# A nanobody against an Sm domain-containing protein

The surface covered by the nanobody combined the target's N-terminal helix, a strand near its C-terminus, and a neighbouring loop and strand. The target was an Sm domain-containing protein from the TACK group of archaea. All structures and binding effects described here were inferred by computation, not observed in experiments.

Target sequence: MPSEPLKLLFRSVNKTIIVKLKDGSEYMGRLIKCDPTMNLTMTDTQELNNNGDIKTKFGKVLIRGNNILYIKTDL

Starting nanobody: QVQLVESGGGLVQAGGSLRLSCAASGSISNNNVMGWYRQAPGKQRELVAAISNGGETEYADSVKGRFTISRDNAKNTVYLQMNSLKPGDTAVYYCNLFDFIRGTLFIYWGQGTQVTVSS

Folding the sequences together gives this model.
Amino acid sequence: MPSEPLKLLFRSVNKTIIVKLKDGSEYMGRLIKCDPTMNLTMTDTQELNNNGDIKTKFGKVLIRGNNILYIKTDL
Amino acid sequence: QVQLVESGGGLVQAGGSLRLSCAASGSISNNNVMGWYRQAPGKQRELVAAISNGGETEYADSVKGRFTISRDNAKNTVYLQMNSLKPGDTAVYYCNLFDFIRGTLFIYWGQGTQVTVSS
Repeated sequence: MPSEPLKLLFRSVNKTIIVKLKDGSEYMGRLIKCDPTMNLTMTDTQELNNNGDIKTKFGKVLIRGNNILYIKTDL
Repeated sequence: QVQLVESGGGLVQAGGSLRLSCAASGSISNNNVMGWYRQAPGKQRELVAAISNGGETEYADSVKGRFTISRDNAKNTVYLQMNSLKPGDTAVYYCNLFDFIRGTLFIYWGQGTQVTVSS
């Protein structure tokens, strides 16, 4: 398991993160778990629009690691 | 913004060797990890090896002693030397970059290169 950047993600479990996907969509929610291939389970998850406003609420979401462009952990 | 281009895959007999290369285009920070993942048909993608900008390495148990990861930071290029290949090493190998910039973890994947090990 790569150590330094993935340690940042693992330290973010139970914290709110923002995830940008390759399709341009952006989600904000609490990280429940992640794995070494960057599959994420999030709760209290909201899709954000381009202005950062809440577009849609989803609750619990699984995000596949291969779809992730970036993760903001320092909100 | 960053693109990863893999090369070096192919068909090889068991016991043989291959060397994979992956070049990153664009600027990356000093706090990054480059690496290789693989995915065999019907299986989930798994970590093979990773190397930090400072040279720290990590390997999957299944490849320790047979595979060596290295990097050339001047060329932003990571290499995977694969020796003593086994049919179980057959997979698509993906180059990967984790780049940490000011609280954001950027994640990049290459398109993949096929490695096939015949018995």

Residues are numbered sequentially along each chain, not by an antibody scheme. At the start, the nanobody's CDR3 ran alongside the target strand, making backbone hydrogen bonds to Leu69, Ile71 and Thr73, while CDR1 and CDR2 lay near the target's N-terminus. Each candidate carried substitutions in the nanobody and was compared with the parent sequence, the best design up to that point.

## 1. Glu56Lys and Ile107Met

Glu56 in CDR2 sat near the like-charged target Glu4. Ile107 in CDR3 nestled against target Met38, Ile68 and Ile71, its backbone bonded to Leu69. With Lys and Met in their places, the modelled interface deteriorated sharply. No reliable binding arrangement emerged, and neither substitution could be blamed alone.

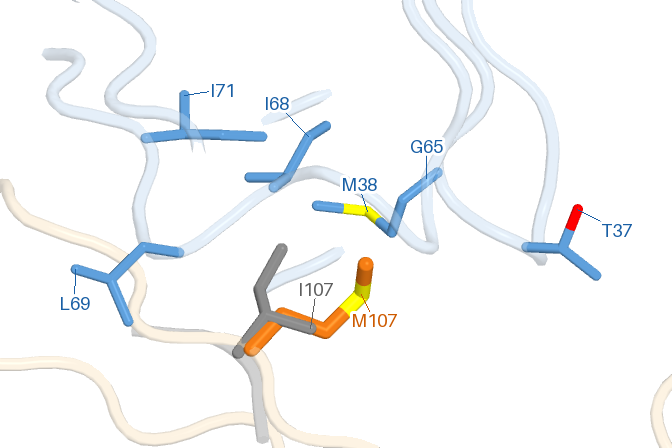
Ile107Met is shown near target Met38, Ile68 and Ile71, with the old side chain gray, the new one orange and target residues blue. Dashes in these pictures mark polar contacts in a single prediction; the discussion ignores those that don't recur across predictions.

## 2. Thr104Trp

Trp replaced CDR3's Thr104, which rested against target Tyr70 and Lys72. The modelled interface deteriorated severely. The nanobody's placement became uncertain, perhaps because an indole ring was too bulky beside those long side chains.

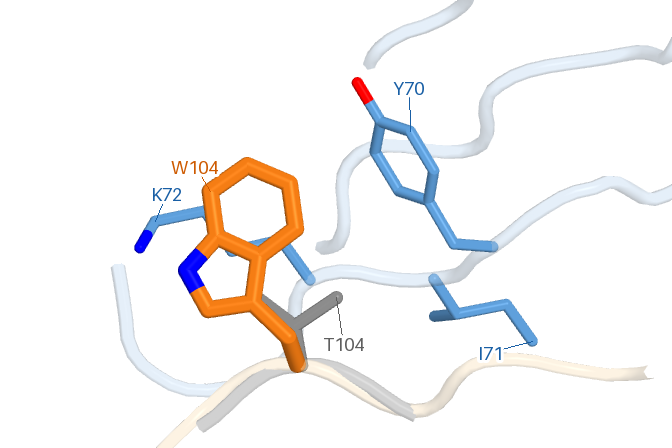
Thr104Trp is shown with target Tyr70, Ile71 and Lys72.

## 3. Phe98His

Phe98 in CDR3, changed here to His, contacted target Pro5, Leu6 and Met38. A large deterioration of the modelled interface followed. The complex could not be predicted with confidence, and a polar imidazole probably suited this hydrophobic patch poorly.

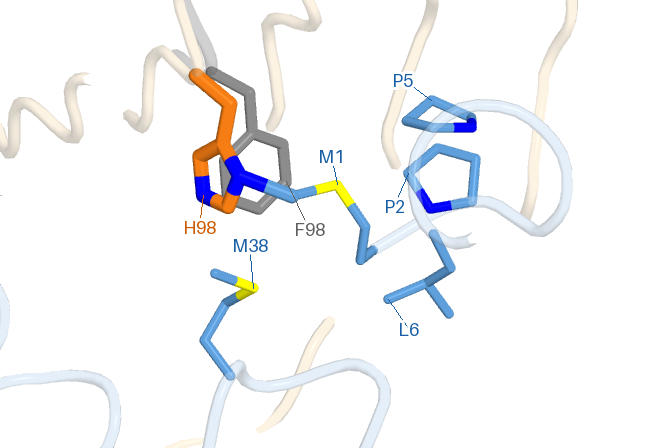
Phe98His is shown with target Pro5, Leu6 and Met38.

## 4. Leu105Glu

CDR3's Leu105 touched target Pro5 and shared a backbone hydrogen bond with Ile71. Glu at this position made the modelled interface deteriorate greatly. No dependable pose remained, possibly reflecting the cost of removing water from a carboxylate among nonpolar residues.

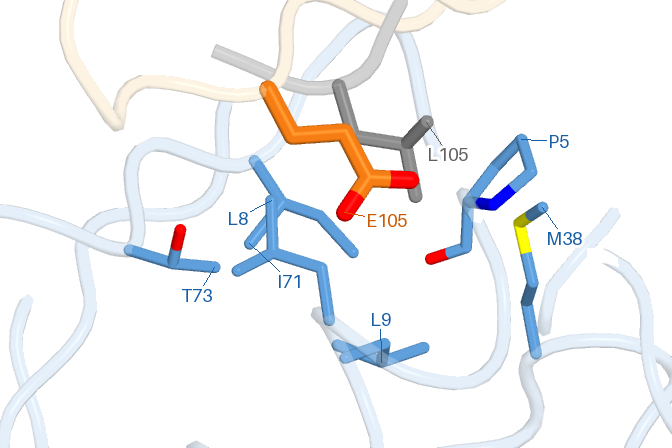
Leu105Glu is shown with target Pro5, Leu9 and Ile71.

## 5. Asn31Gly

Asn31 in CDR1 only grazed target Glu4. When it became Gly, the modelled interface deteriorated. Gly31 just brushed target Pro5; losing the side chain may have loosened the loop and left little to meet the helix.

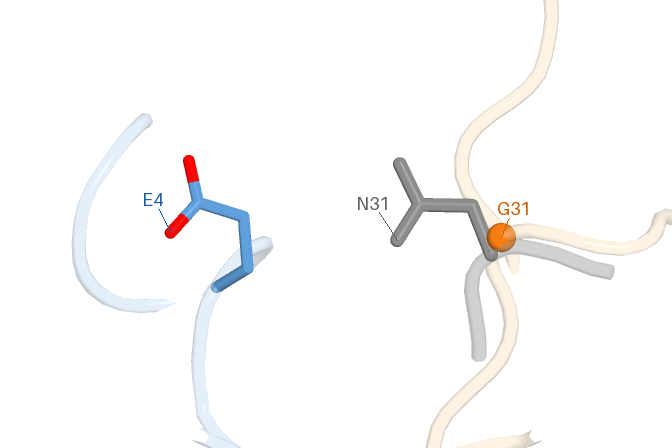
Asn31Gly is shown with target Glu4.

## 6. Phe106Asp

This candidate put Asp in place of CDR3's Phe106, which lay against target Tyr70. The modelled interface deteriorated markedly. The nanobody had no trustworthy position, plausibly because a short, charged side chain could not replace the contact between aromatic rings.

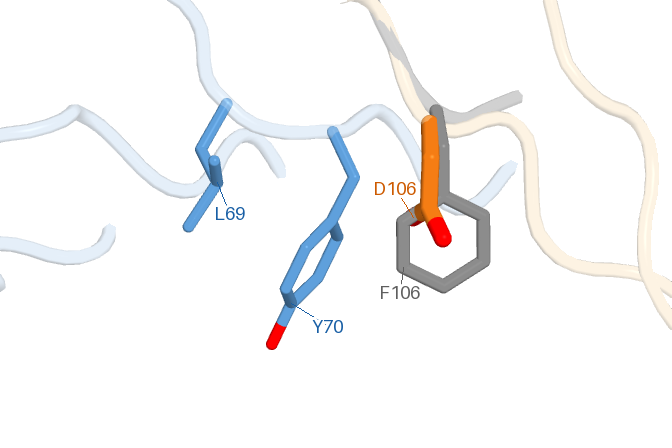
Phe106Asp is shown with target Leu69 and Tyr70, the variant overlaid on the earlier design's pose.

## 7. Gly103Tyr

Gly103 in CDR3 hydrogen-bonded through its backbone to target Thr73. With Tyr there, the modelled interface deteriorated. The predicted pose was unreliable, so the cause was unclear, though the loop may have needed glycine's conformational freedom.

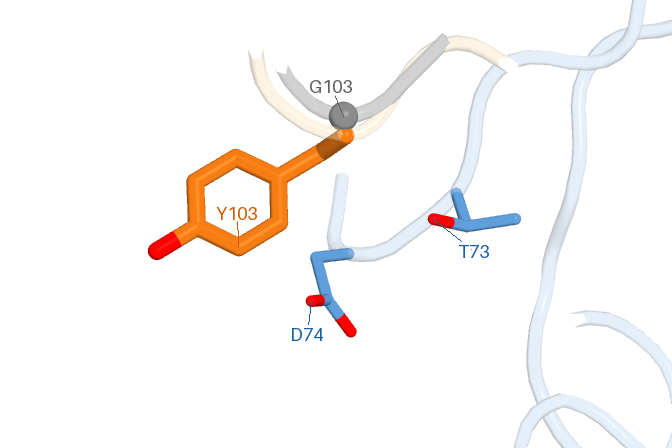
Gly103Tyr is shown with target Thr73 and Asp74.

## 8. Asn31Phe

Asn31, with its faint contact to target Glu4, was next changed to Phe. The modelled interface improved. Phe31 lay against target Glu4, Pro5 and Leu8, suggesting that a large nonpolar ring covered helix surface that neither Asn nor Gly could. This candidate became the parent sequence.

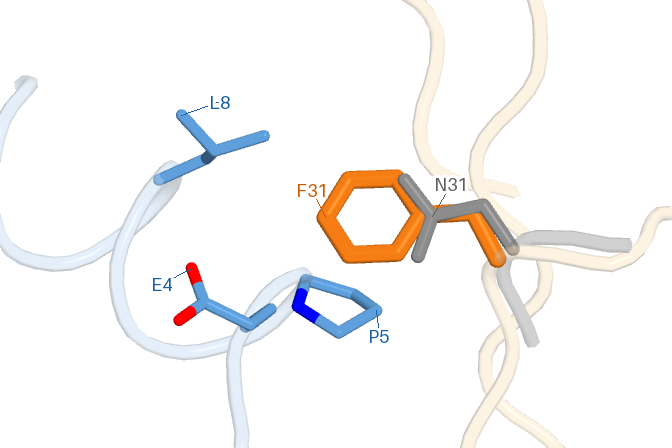
Asn31Phe is shown with target Glu4, Pro5 and Leu8.

## 9. Thr57Arg and Leu105Ser

Thr57 in CDR2 had no persistent target contact, and Leu105 was now held mainly by its backbone bond to target Ile71. Changing them to Arg and Ser caused the modelled interface to deteriorate steeply. No credible complex was predicted. Another polar residue at 105 may have been responsible, but Arg57 could not be excluded.

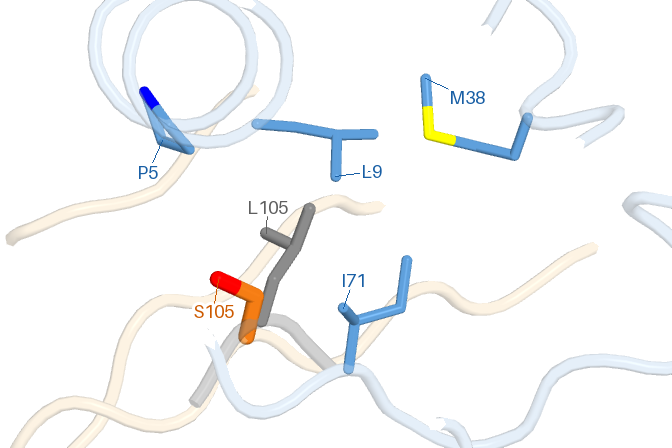
Leu105Ser is shown with target Pro5, Leu9, Met38 and Ile71, the variant overlaid on the earlier design's pose.

## 10. Glu56Leu and Thr57Met

Both CDR2 residues became hydrophobic: Glu56, which skimmed target Met1 and Pro2, and Thr57, which made no lasting contact. The modelled interface deteriorated drastically. The binding geometry was left unresolved, and the sparse original contacts did not explain why.

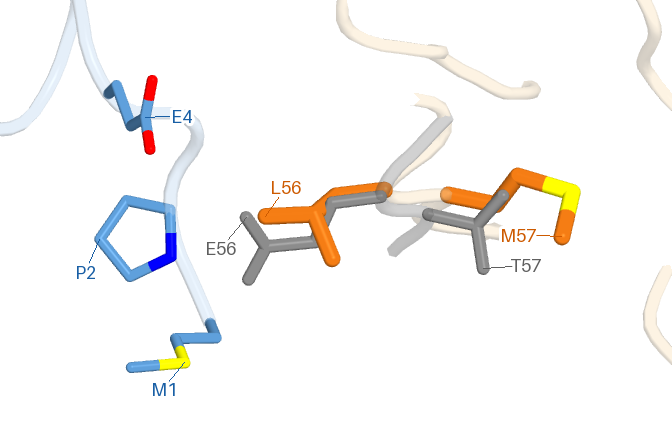
Glu56Leu and Thr57Met are shown with target Met1, Pro2 and Glu4.

## 11. Ile107Val

Val shortened Ile107 by one carbon where it met target Met38, Ile68 and Ile71. This brought a deterioration in the modelled interface. Val107 kept Ile68 and the backbone bond to Leu69 but lost Met38 and Ile71, so it probably underfilled the site.

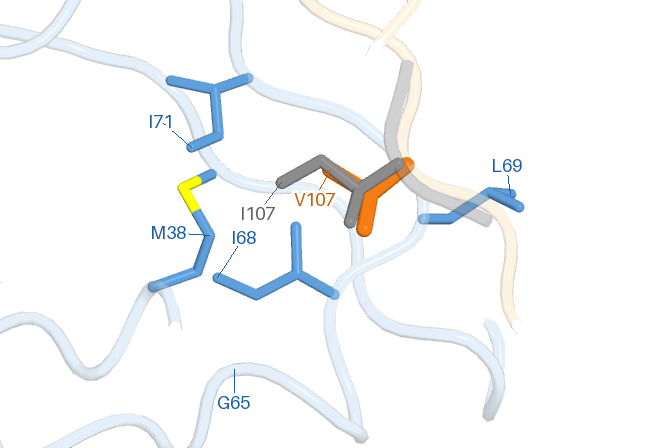
Ile107Val is shown with target Met38, Ile68, Leu69 and Ile71.

## 12. Val33Ala and Glu56Ser

Val33 in CDR1 touched target Ser3 and Pro5, while Glu56 was in slight contact with Met1 and Pro2. With Ala and Ser substituted, the modelled interface improved. Ala33 retained target Pro5, Ser56 made no consistent contact, and the nanobody's Leu105 regained Pro5. Less crowding or less negative charge near target Glu4 might have helped, but the effects were not separated. Both substitutions entered the parent sequence.

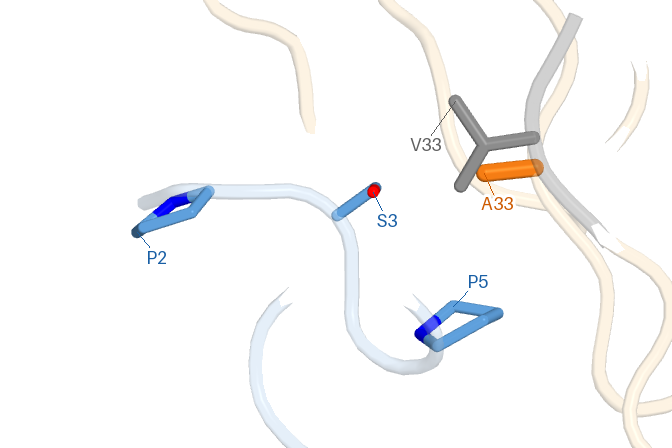
Val33Ala is shown with target Pro2, Ser3 and Pro5.

## 13. Asn30Ser

Ser replaced Asn30, a CDR1 residue with no regular target contact. The modelled interface was essentially unchanged. Ser30 did not engage the target either, which probably explained the indifference, and the parent sequence kept Asn.

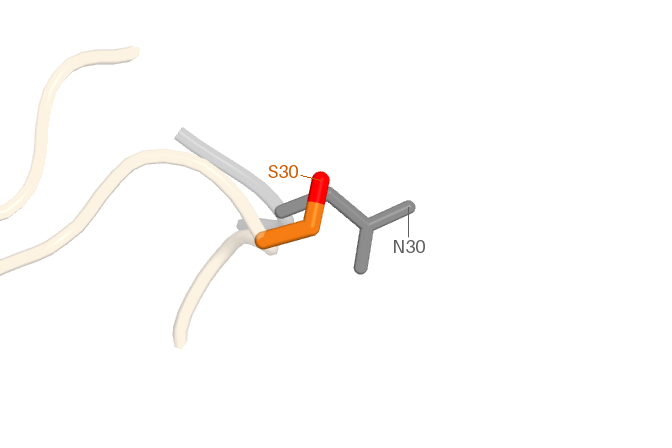
Asn30Ser is shown, with no target residue near enough to draw.

## 14. Ala33Lys and Gly103His

Ala33, against target Pro5, became Lys, and Gly103, bonded to target Thr73, became His. The modelled interface deteriorated substantially. Lys33 kept Pro5 and formed a salt bridge with target Glu4, while His103 kept the Thr73 bonds and reached Asp74. However, the nanobody's Leu105 lost target Pro5 and its Ile107 lost Ile71. Either larger side chain may have disturbed this hydrophobic packing, at a cost the new contacts did not repay.

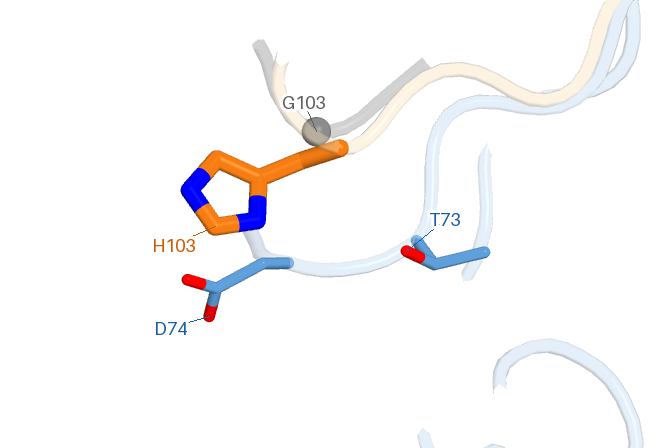
Gly103His is shown with target Thr73 and Asp74.

## 15. Ile107Asp

Ile107, among target Met38, Ile68 and Ile71, was exchanged for Asp. The deterioration of the modelled interface was severe. No convincing pose was found, probably because this nonpolar site offered no partner for a buried charge.

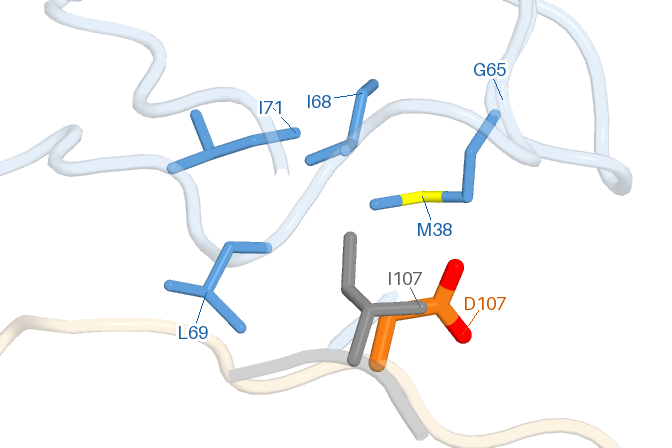
Ile107Asp is shown with target Met38, Ile68 and Ile71.

## 16. Phe106Asn

Asn took the place of the Phe106 ring beside target Tyr70. Here the modelled interface deteriorated. Asn106 made only glancing contact with target Leu69 and Tyr70. Since neutral Asn and charged Asp both fell short, loss of the ring likely mattered, with charge perhaps adding a further penalty.

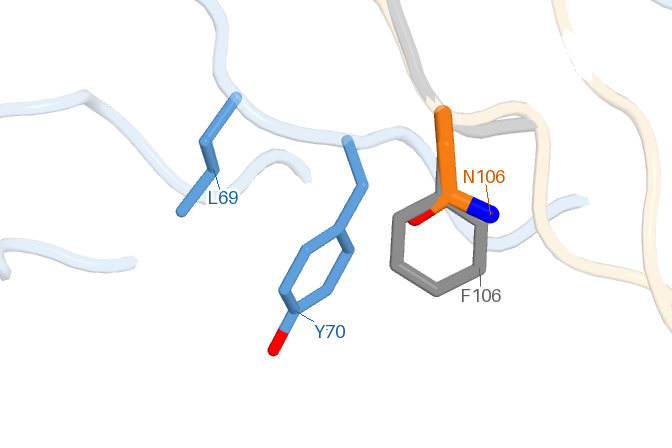
Phe106Asn is shown with target Leu69 and Tyr70.

## 17. Phe98Leu

Leu was substituted for Phe98, which touched target Pro5, Leu6 and Met38. The modelled interface improved greatly. Leu98 kept the same partners, the nanobody's framework Trp109 gained contact with target Met38, and its Leu105 lost Pro5. A smaller side chain that, unlike His, remained hydrophobic may have let the surfaces settle together. The candidate became the parent sequence.

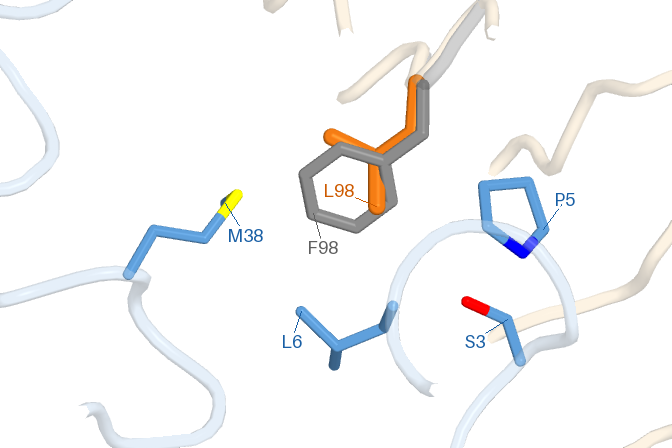
Phe98Leu is shown with target Pro5, Leu6 and Met38.

## 18. Glu58Asp and Asn96Phe

Glu58 in CDR2 brushed target Met1, Pro2 and Ser3, and Asn96 in CDR3 lightly touched target Met38. With Asp and Phe introduced, the modelled interface deteriorated heavily. Asp58 lay against Met1, whereas Phe96 had no stable target contact. These small shifts did not account for so large a loss.

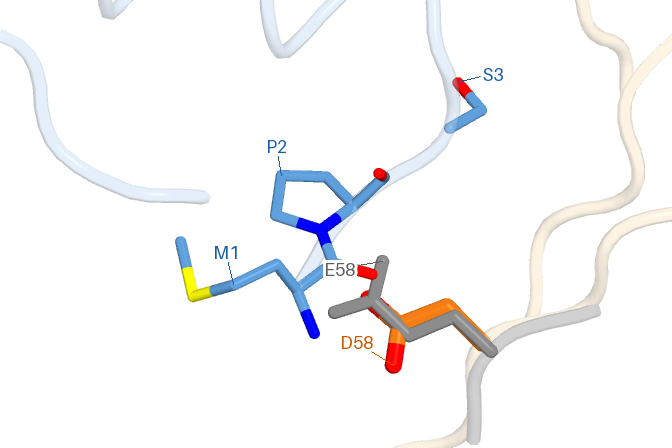
Glu58Asp is shown with target Met1, Pro2 and Ser3.

## 19. Leu98Ile and Arg102Tyr

Leu98, against target Pro5, Leu6 and Met38, became Ile, while CDR3's Arg102, just reaching target Asp74, became Tyr. The modelled interface deteriorated by a wide margin. Ile98 kept the same partners, Tyr102 had no sustained contact, and the nanobody's Leu105 returned to target Pro5. Altered branching at 98 or the loss of a positive charge near Asp74 could have contributed, but the contacts did not settle it.

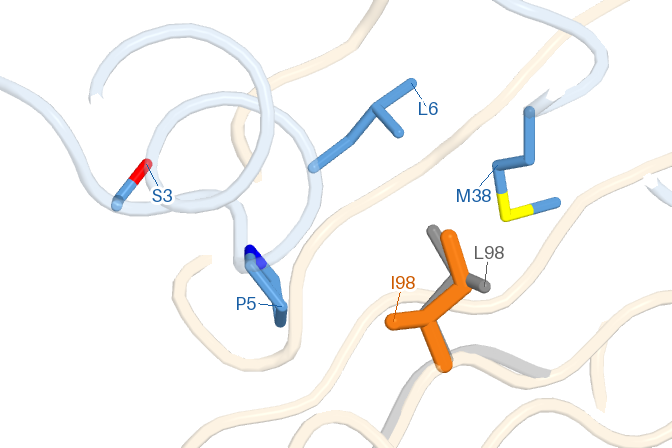
Leu98Ile is shown with target Pro5, Leu6 and Met38.

## The resulting design

Candidate 17 was the best overall, carrying Asn31Phe, Val33Ala, Glu56Ser and Phe98Leu. Its modelled interface was confidently predicted and much improved over the start.

Final nanobody: QVQLVESGGGLVQAGGSLRLSCAASGSISNFNAMGWYRQAPGKQRELVAAISNGGSTEYADSVKGRFTISRDNAKNTVYLQMNSLKPGDTAVYYCNLLDFIRGTLFIYWGQGTQVTVSS

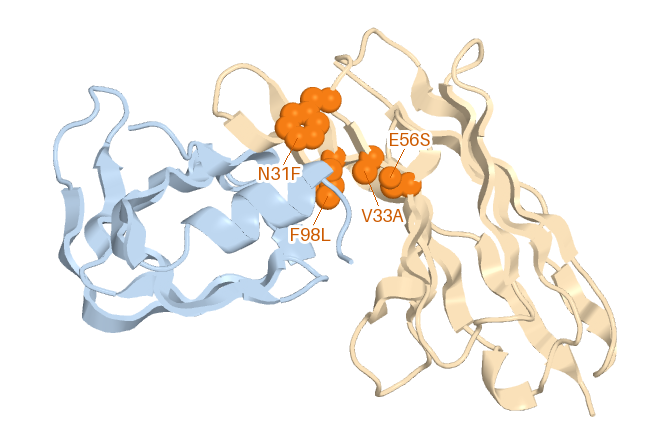
The final complex is shown with the target pale blue, the nanobody pale orange and side chains differing from the start as orange spheres.

## What the predictions favored

The predictions favored nonpolar cover for the target helix: the nanobody's Phe31 over Glu4, Pro5 and Leu8, and Leu rather than Phe or His at 98, against Pro5, Leu6 and Met38. Small residues at 33 and 56 were favored as a pair. The nanobody's Phe100 against target Leu8, Trp109 against Met38, and Tyr37 against Pro36 and Thr37 also contributed contacts, but were never varied.

Along the target strand, the predictions favored backbone bonds from nanobody positions 103, 105 and 107 to Thr73, Ile71 and Leu69. The preferred side chains were Gly at 103, compact Thr at 104, hydrophobic Leu at 105 (finally against target Leu9), aromatic Phe at 106 beside Tyr70, and Ile at 107 to reach Met38, Ile68 and Ile71. They disfavored bulk at 103 or 104, polar or charged replacements at 98 and 105–107, and shortening Ile107.